# Reading a minibinder's interface with SufU

The target is the zinc-dependent sulfurtransferase SufU: MSDLRELYQEVIFDHNRHPRNFGKLINANHHAEGFNPLCGDSLDLYLIIDNDRITDIKFEGQGCAISTASASLMTEVLKGKTLTEAEQLFEGFHQMVTTGQQPSFDIGKLSVLAGVSEFPARVKCASLSWHTLHAALNNSNQPVTTE

The starting design is a 67-residue minibinder: QRNYTPEQREIVDILERWARSEEMTPPESLLAYLRDPENRRFMTRDSRDAGNLVLALIGIDALRAAQ

The two are predicted to dock like this:
């Protein structure tokens, strides 16, 4: 019990201090840059998408603690997901951080960022990686097999 | 519910007001407090007890800016 707060604290700070999937991704077939002009946060997102599944994902950037933790959590949750599942997760995450309402399905470790809804100006920090994801899904910097 | 000193309460109040504002740069009033190592230690420990984990994460940005 004590417990959930302490566990969430460990997760959110760990992802900020030791971001998962940090770095460039060799042979990425999707890439995008994201930038938050209000705070100057920047993010590069690299994906390998194969048969509508995100098989690998990495990010680089400079950002505030929220944007770094959010990108780290996002990349961890999205690895192995289909594009449909990724879109569902984005919609659920966006609902949670803008309204405070939990989505109807299990959003996993992303729930540690639920408190962002209490700081509306910080929603952009938490959402930067997700908007960058959306751009990367529509923008390819390498030929994908059209077979 | 914490027994904060008046100075500690002021630090938390400044952090929370800044966190709720549209300003992304920590205010000088907060940075001035964080020049004191005792206030940095308080912020590292006690911002985690603020009841909102996101507020504690925002506090990390202020600590980084003060150092």
């Amino acid at each position: 019990m004590s417990d959930l707060r302490e566990l969430y604290q460990e997760v959110i700070f760990d992802h900020n201090r030791h971001p998962r999937n940090f770095g460039k991704l060799i042979n990425a077939n999707h890439h995008a840059e994201g930038f938050n002009p209000l705070c100057g946060d920047s993010l590069d997102l690299y994906l390998i998408i194969d048969n509508d599944r995100i098989t690998d994902i990495k990010f680089e950037g400079q950002g505030c603690a929220i944007s770094t933790a959010s990108a780290s959590l996002m990349t961890e949750v999205l690895k192995g997901k289909t594009l449909t599942e990724a879109e569902q997760l984005f919609e659920g995450f966006h609902q949670m951080v803008t309204t405070g309402q939990q989505p109807s399905f299990d959003i996993g470790k992303l729930s540690v960022l639920a408190g962002v809804s209490e700081f509306p100006a910080r929603v952009k920090c938490a959402s930067l990686s997700w908007h960058t994801l959306h751009a990367a899904l529509n923008n390819s910097n390498q030929p994908v097999t059209t077979e | 519910q914490r027994n904060y000193t008046p100075e500690q309460r002021e630090i938390v109040d400044i952090l929370e007001r800044w966190a709720r504002s549209e300003e992304m740069t920590p205010p000088e009033s907060l940075l001035a407090y964080l020049r004191d190592p005792e206030n940095r230690r308080f912020m590292t420990r006690d911002s985690r007890d603020a009841g909102n984990l996101v507020l504690a994460l925002i506090g990390i940005d202020a600590l980084r800016a003060a150092q």

The site on SufU includes a helical stretch from Arg5 to Arg17, a patch around Cys64, Ala65 and Ile66, and a segment from Val112 to Cys125 that contains Phe119. The binder lays its fourth helix across this surface, while its first helix and the following loop reach the target's Glu118, Phe119, Leu38 and Cys39.

All structures and binding effects here are computed, not measured, and may be mistaken. Each mutant is built from and compared with the reference, meaning the best design up to that point. Replacements always refer to binder residues.

## The target-facing side of helix 4

With p.Leu55Ala, is the binder predicted to become less sticky toward the target?

Result: Yes, far less sticky in the prediction, so the starting design remains the reference. Leu55 in helix 4 rests against the target's Phe119, and the alanine mutant cannot be placed reliably on the target. Leucine is a good nonpolar partner for an aromatic ring, and a lone methyl group probably leaves too much of that ring uncovered.

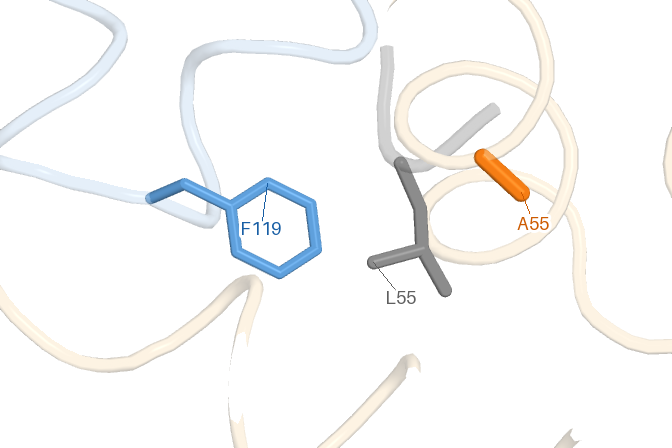
The p.Leu55Ala replacement beside target Phe119, with the old side chain in gray, the new one in orange and target residues in blue. These views use one predicted model apiece and draw its polar contacts as dashes; the text goes by what most predictions agree on, which may be fewer bonds.

Is p.Leu57Glu expected to increase affinity for the target?

Result: No; a large decrease is expected, and the replacement is dropped. Leu57 in helix 4 nestles among the target's Ile12, Phe13, Asn16, Ala65 and Ile66. With glutamate, no dependable bound arrangement emerges. This mostly nonpolar pocket appears to need a well-fitting hydrocarbon side chain, and a carboxylate would give up its water there with no positive partner in return.

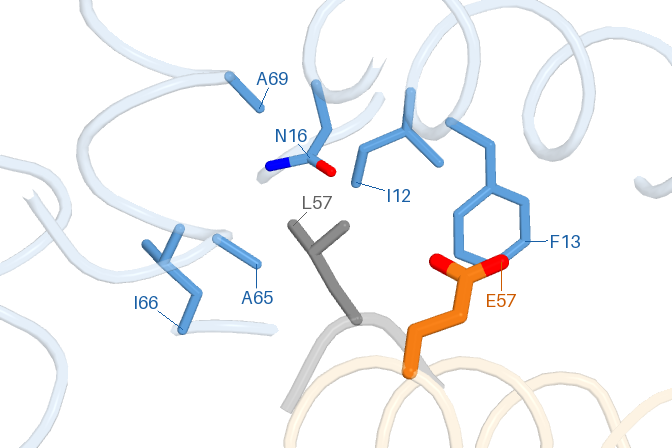
The p.Leu57Glu mutant laid onto the earlier pose, near target Ile12, Phe13, Asn16, Ala65, Ile66 and Ala69.

Compared with the reference, does p.Leu53Pro have improved predicted binding?

Result: No, predicted binding declines steeply, and the reference stands. Leu53, at the start of helix 4, lies against the target's Tyr8 and Gln9. The mutant's position on the target is uncertain. Proline shortens the side chain and restricts the backbone, but it often suits the first turn of a helix, so the cause is unclear.

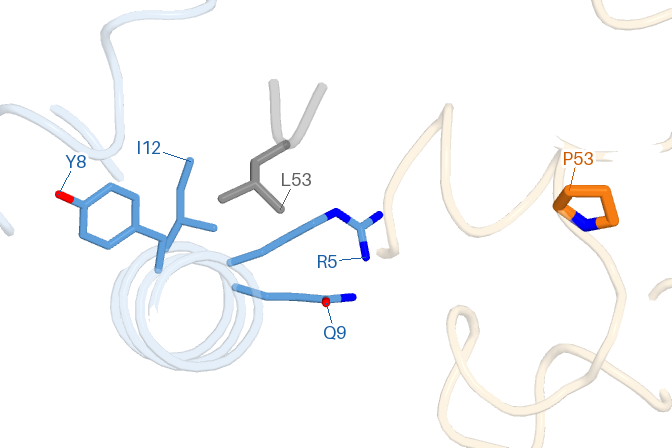
The p.Leu53Pro mutant laid onto the earlier pose, near target Arg5, Tyr8, Gln9 and Ile12.

## The scaffold around the interface

Going by predicted binding, is p.Arg2Pro one to keep or toss?

Result: Keep; predicted binding improves, and this mutant becomes the reference. Position 2 is in the binder's N-terminal loop, where neither arginine nor proline holds a lasting contact with the target. The contacts do not explain the gain, though a stiffer terminus or the removal of a positive charge might contribute.

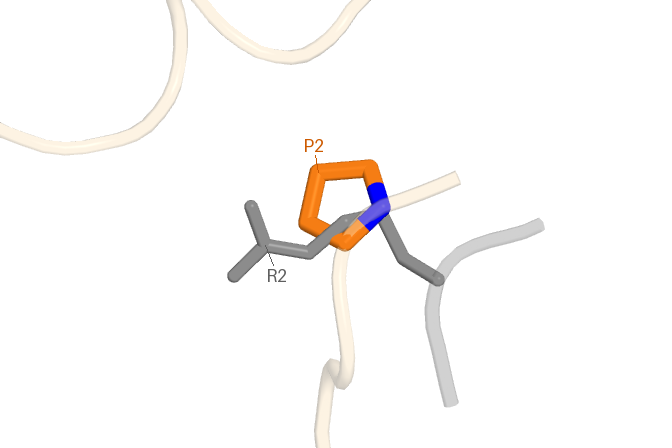
The p.Arg2Pro replacement, with no target residue close enough to be drawn.

Is p.Tyr33Leu a neutral change for predicted binding?

Result: Yes, it is computed to be about neutral, and Tyr33 stays. Neither side chain at this helix 2 position engages the target consistently. Leucine is sizeable and comfortable in helices, so it plausibly serves the fold about as well as tyrosine.

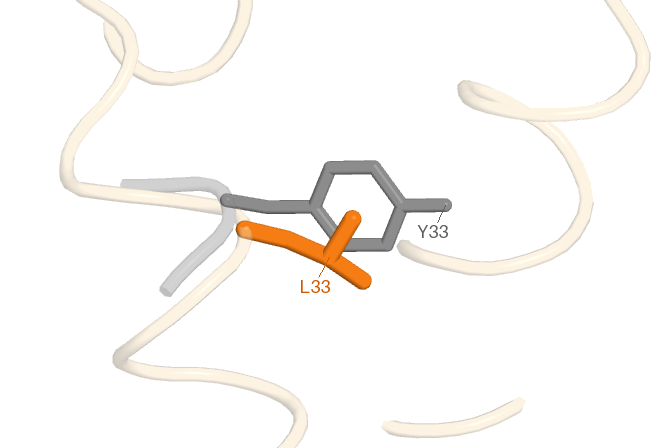
The p.Tyr33Leu replacement, with no target residue near enough to appear.

## Helix 4 and the turn leading into it

Does p.Leu57Val cost us anything in predicted binding?

Result: Yes, much of the predicted binding is lost, so Leu57 stays. The mutant has no trustworthy placement, whereas leucine reaches from the target's Ile12 and Phe13 across to Ala65 and Ile66. Valine is nonpolar but shorter, and it branches next to the backbone. Taken with the glutamate mutant, this suggests that the pocket needs both leucine's oily character and its shape.

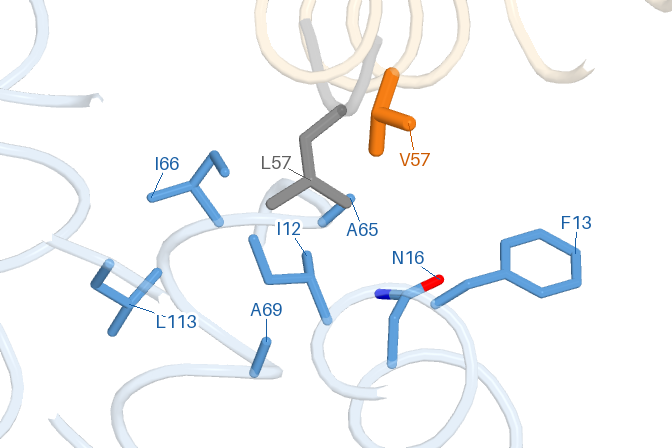
The p.Leu57Val replacement among target Ile12, Phe13, Asn16, Ala65, Ile66, Ala69 and Leu113.

Does p.Ile58Thr make the modelled binder less sticky?

Result: Yes, it is predicted to be much less sticky, and it is set aside. Ile58 in helix 4 fits against the target's Ile66, Phe119 and Arg122. With threonine, the binder finds no convincing seat. Threonine keeps the branching but is smaller and carries a hydroxyl, which probably suits this nonpolar surface poorly.

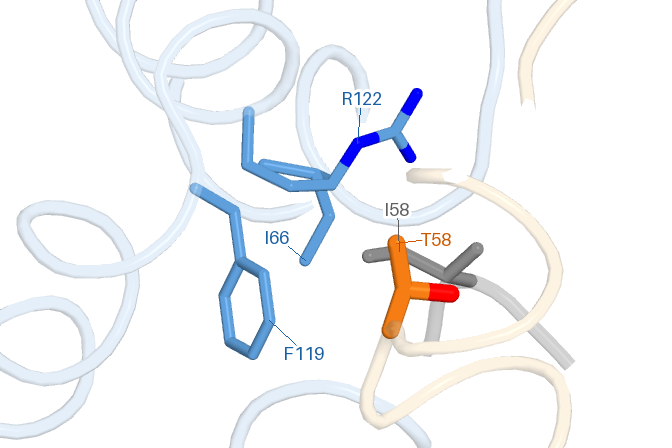
The p.Ile58Thr replacement beside target Ile66, Phe119 and Arg122.

Is p.Asp49Glu + p.Gly51Ala expected to raise affinity?

Result: No; a large drop is expected, and the pair is not carried forward. Asp49 in helix 3 has no regular target partner, while Gly51, in the turn before helix 4, hydrogen-bonds through its backbone to the target's Arg5. The mutant's bound geometry is unresolved. Glycine allows backbone angles that alanine resists, so a distorted turn is plausible, but this mutant cannot separate the two replacements.

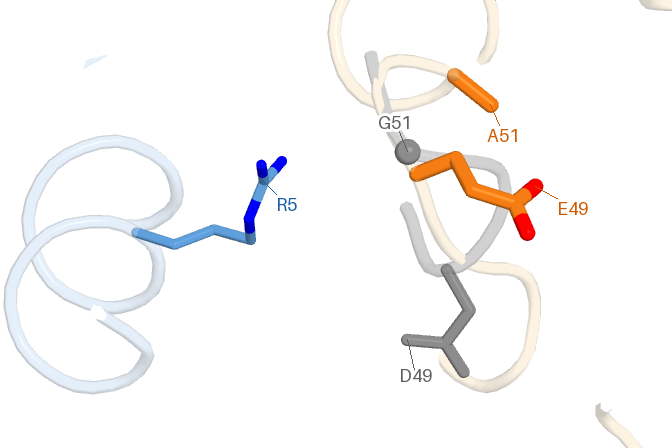
The p.Asp49Glu + p.Gly51Ala mutant laid onto the earlier pose, near target Arg5.

Against the reference, is binding predicted to improve with p.Ser47Ile + p.Leu53Pro?

Result: Yes, predicted binding improves, and both replacements enter the reference. Pro53 keeps leucine's contacts with the target's Tyr8 and Gln9 and adds Arg5. Position 47 in helix 3 makes no sustained target contact as serine or isoleucine.

The same proline fares very badly in the starting design, so its effect seems to depend on context. Both Ile47 and Pro2 now accompany it, and no single replacement can take the credit.

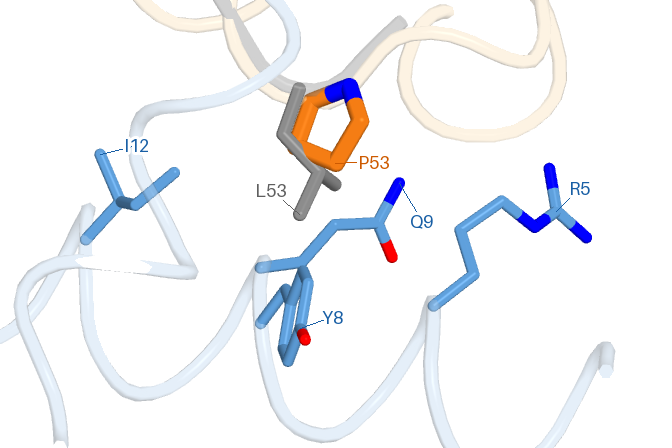
The p.Leu53Pro replacement beside target Arg5, Tyr8, Gln9 and Ile12.

On predicted binding, do we keep or toss p.Asp49Glu + p.Val54Ala?

Result: Keep; binding is predicted to improve, and the pair joins the reference. In helix 4, Ala54 retains valine's contacts with the target's Gly115, Val116 and Phe119 but no longer reaches Ile66. Binder Pro53 also loses target Gln9, and binder Leu57 loses target Phe13. Position 49 still has no stable partner.

A smaller residue at 54 might let the helix settle more comfortably, but the contacts alone do not explain the gain, and neither replacement is isolated. The acceptance of Glu49 does cast suspicion on Ala51 in the earlier pair, although the background differs.

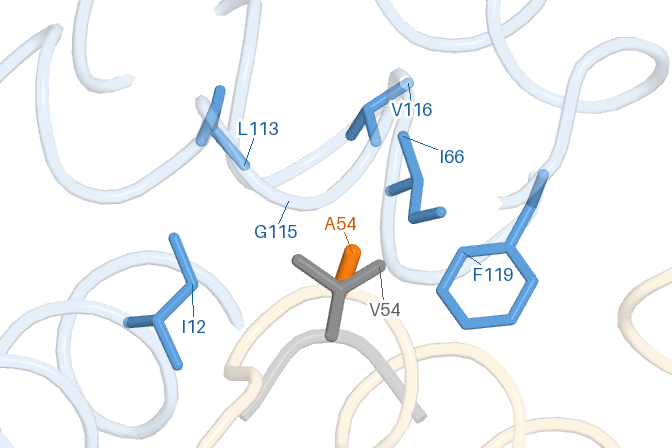
The p.Val54Ala replacement near target Ile12, Ile66, Leu113, Gly115, Val116 and Phe119.

## The flanks of the site

Is p.Trp18Tyr neutral as far as modelled binding goes?

Result: Yes, it is predicted to be roughly neutral, and Trp18 is retained. Tryptophan in helix 1 only grazes the target's Arg122. Tyrosine leans against that arginine and hydrogen-bonds to it through the backbone, while binder Ala54 loses contact with target Gly115. These changes may offset each other; extra contacts need not mean a better design.

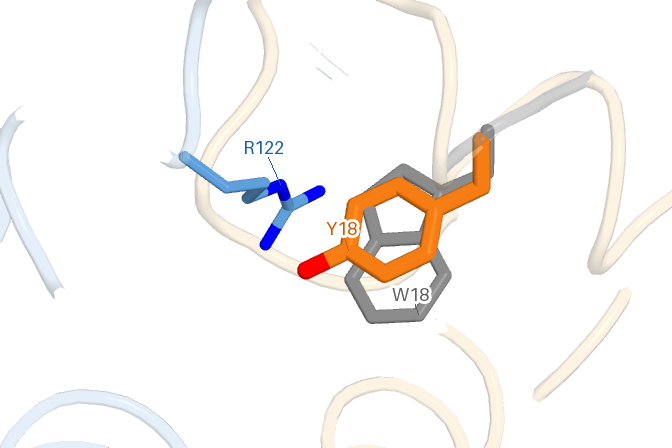
The p.Trp18Tyr replacement beside target Arg122.

Is p.Gly51Tyr + p.Leu55Arg predicted to cost us any binding?

Result: Yes, the predicted loss is large, and both replacements are discarded. In the reference, Gly51 brushes the target's Arg5 and Gln9, and Leu55 covers Phe119. The mutant cannot be docked with any certainty. Tyrosine may strain the turn, and arginine brings charge to a nonpolar contact. Either could be responsible, and both positions also feature in earlier mutants that fare badly.

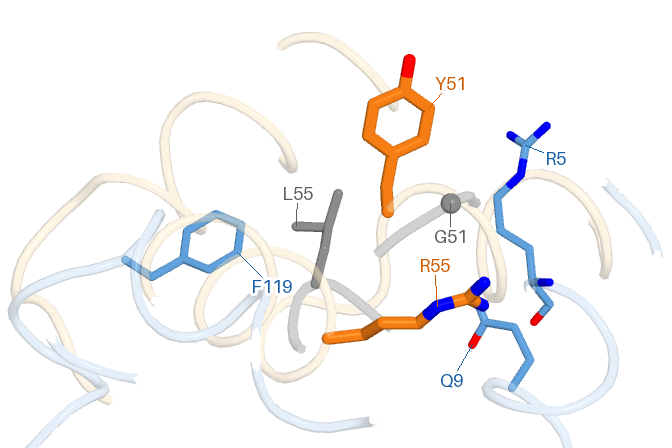
The p.Gly51Tyr + p.Leu55Arg mutant laid onto the earlier pose, near target Arg5, Gln9 and Phe119.

With p.Glu22Asp, should we expect a less sticky binder?

Result: No, it is predicted to be about equally sticky, and the reference is unchanged. In the loop after helix 1, both acids make only glancing contact with the target's Ala121. Shortening the side chain while keeping its charge seems to matter little at this edge.

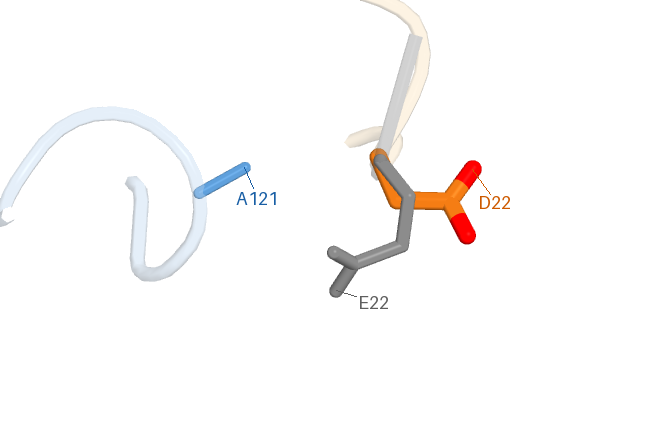
The p.Glu22Asp replacement beside target Ala121.

## Helices 3 and 4 against the target's N-terminal helix

Is p.Asp46Phe expected to increase affinity?

Result: Yes, an increase is expected, and this mutant becomes the reference. Neither side chain at this helix 3 position stays in contact with the target, but its neighbors gain partners. Binder Ile47 now meets target Phe13, and the backbone of binder Arg48 hydrogen-bonds to target Arg5 and Gln9. Binder Ala54 loses target Gly115. The benefit is probably indirect, with phenylalanine helping helix 3 sit against the target.

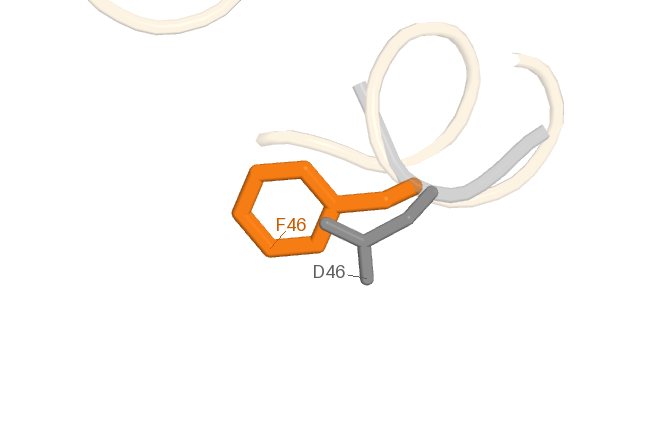
The p.Asp46Phe replacement, with no target residue close enough to be shown.

Relative to the reference, does p.Glu49Asp + p.Ala56Leu improve predicted binding?

Result: No, predicted binding declines sharply, so Glu49 and Ala56 stay. Ala56 in helix 4 sits against the target's Ile12, whereas leucine meets Gln9 instead. Asp49 gives up glutamate's faint touch on target Arg5. Binder Ile47 and Arg48 both lose target Phe13, and Arg48 loses its backbone hydrogen bond to Arg5, although binder Met24 gains target Ala121.

The bulkier leucine may wedge helix 3 away from the target. Earlier references accommodate Asp49, which supports that reading without proving it.

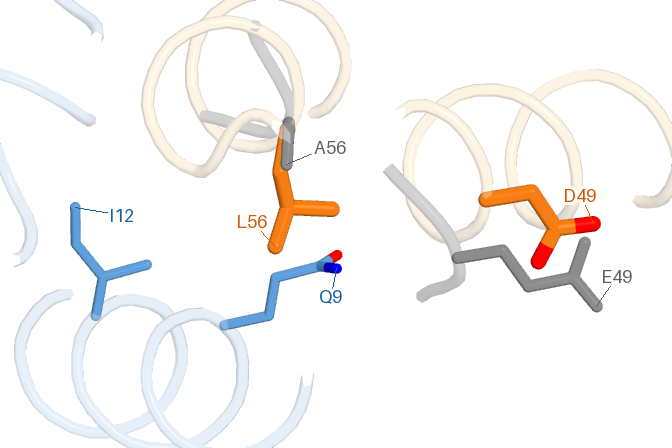
The p.Glu49Asp + p.Ala56Leu replacements, with target Gln9 and Ile12 drawn.

For predicted binding, is p.Ile60Glu a keep or a toss?

Result: Toss; predicted binding worsens greatly, and Ile60 stays. This helix 4 isoleucine lies against the target's Ile12 and Ala65. Glutamate instead forms a salt bridge with target Arg17, and the binder shifts. Binder Leu57 regains target Phe13, but binder Arg20 loses its salt bridge with target Glu118, and the backbones of binder Arg48 and Ala50 let go of target Arg5. The new ion pair apparently cannot repay the lost nonpolar contact and the displacement.

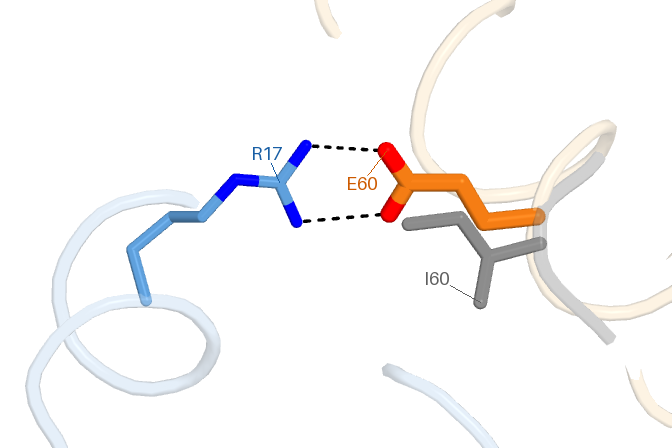
The p.Ile60Glu replacement beside target Arg17, with the old binder laid onto the new pose.

## What SufU wants from a binder

The best design carries p.Arg2Pro + p.Asp46Phe + p.Ser47Ile + p.Asp49Glu + p.Leu53Pro + p.Val54Ala. It is predicted to bind far better than the start, and its interface is modelled with confidence.

Its sequence is: QPNYTPEQREIVDILERWARSEEMTPPESLLAYLRDPENRRFMTRFIREAGNPALALIGIDALRAAQ

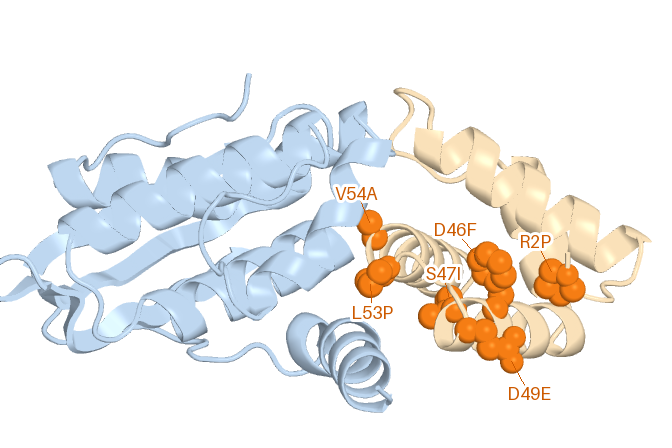
The whole final complex, with the target in pale blue, the binder in pale orange and side chains that differ from the start as orange spheres.

The predictions favor a closely fitted nonpolar face on binder helix 4. Leu57 fills the pocket formed by target Ile12, Asn16, Ala65, Ile66 and Ala69. Leu55 and Ile58 cover target Phe119, and Ile60 rests on target Ile12 and Ala65. Compact residues accompany them at binder positions 53, 54 and 56, although the evidence in their favor comes from paired replacements and Pro53 depends on context.

Around that core, the modelled binder uses Ile47 and Arg48 against target Phe13, with Phe46 apparently helping indirectly. The backbones of binder Arg48 and Ala50 hold target Arg5. Binder Arg20 pairs with target Glu118, binder Asp61 hydrogen-bonds to the backbone of target Ala65, and binder Arg64 hydrogen-bonds to target Asn16, despite lying near the like-charged Arg17. None of these polar binder residues is tested by replacement.

The predictions argue against shrinking binder residues 55 or 57, putting a small polar residue at 58, or placing an acid at 57 or 60, even when a salt bridge is available. More tentatively, they favor keeping glycine at 51 and avoiding bulk at 56.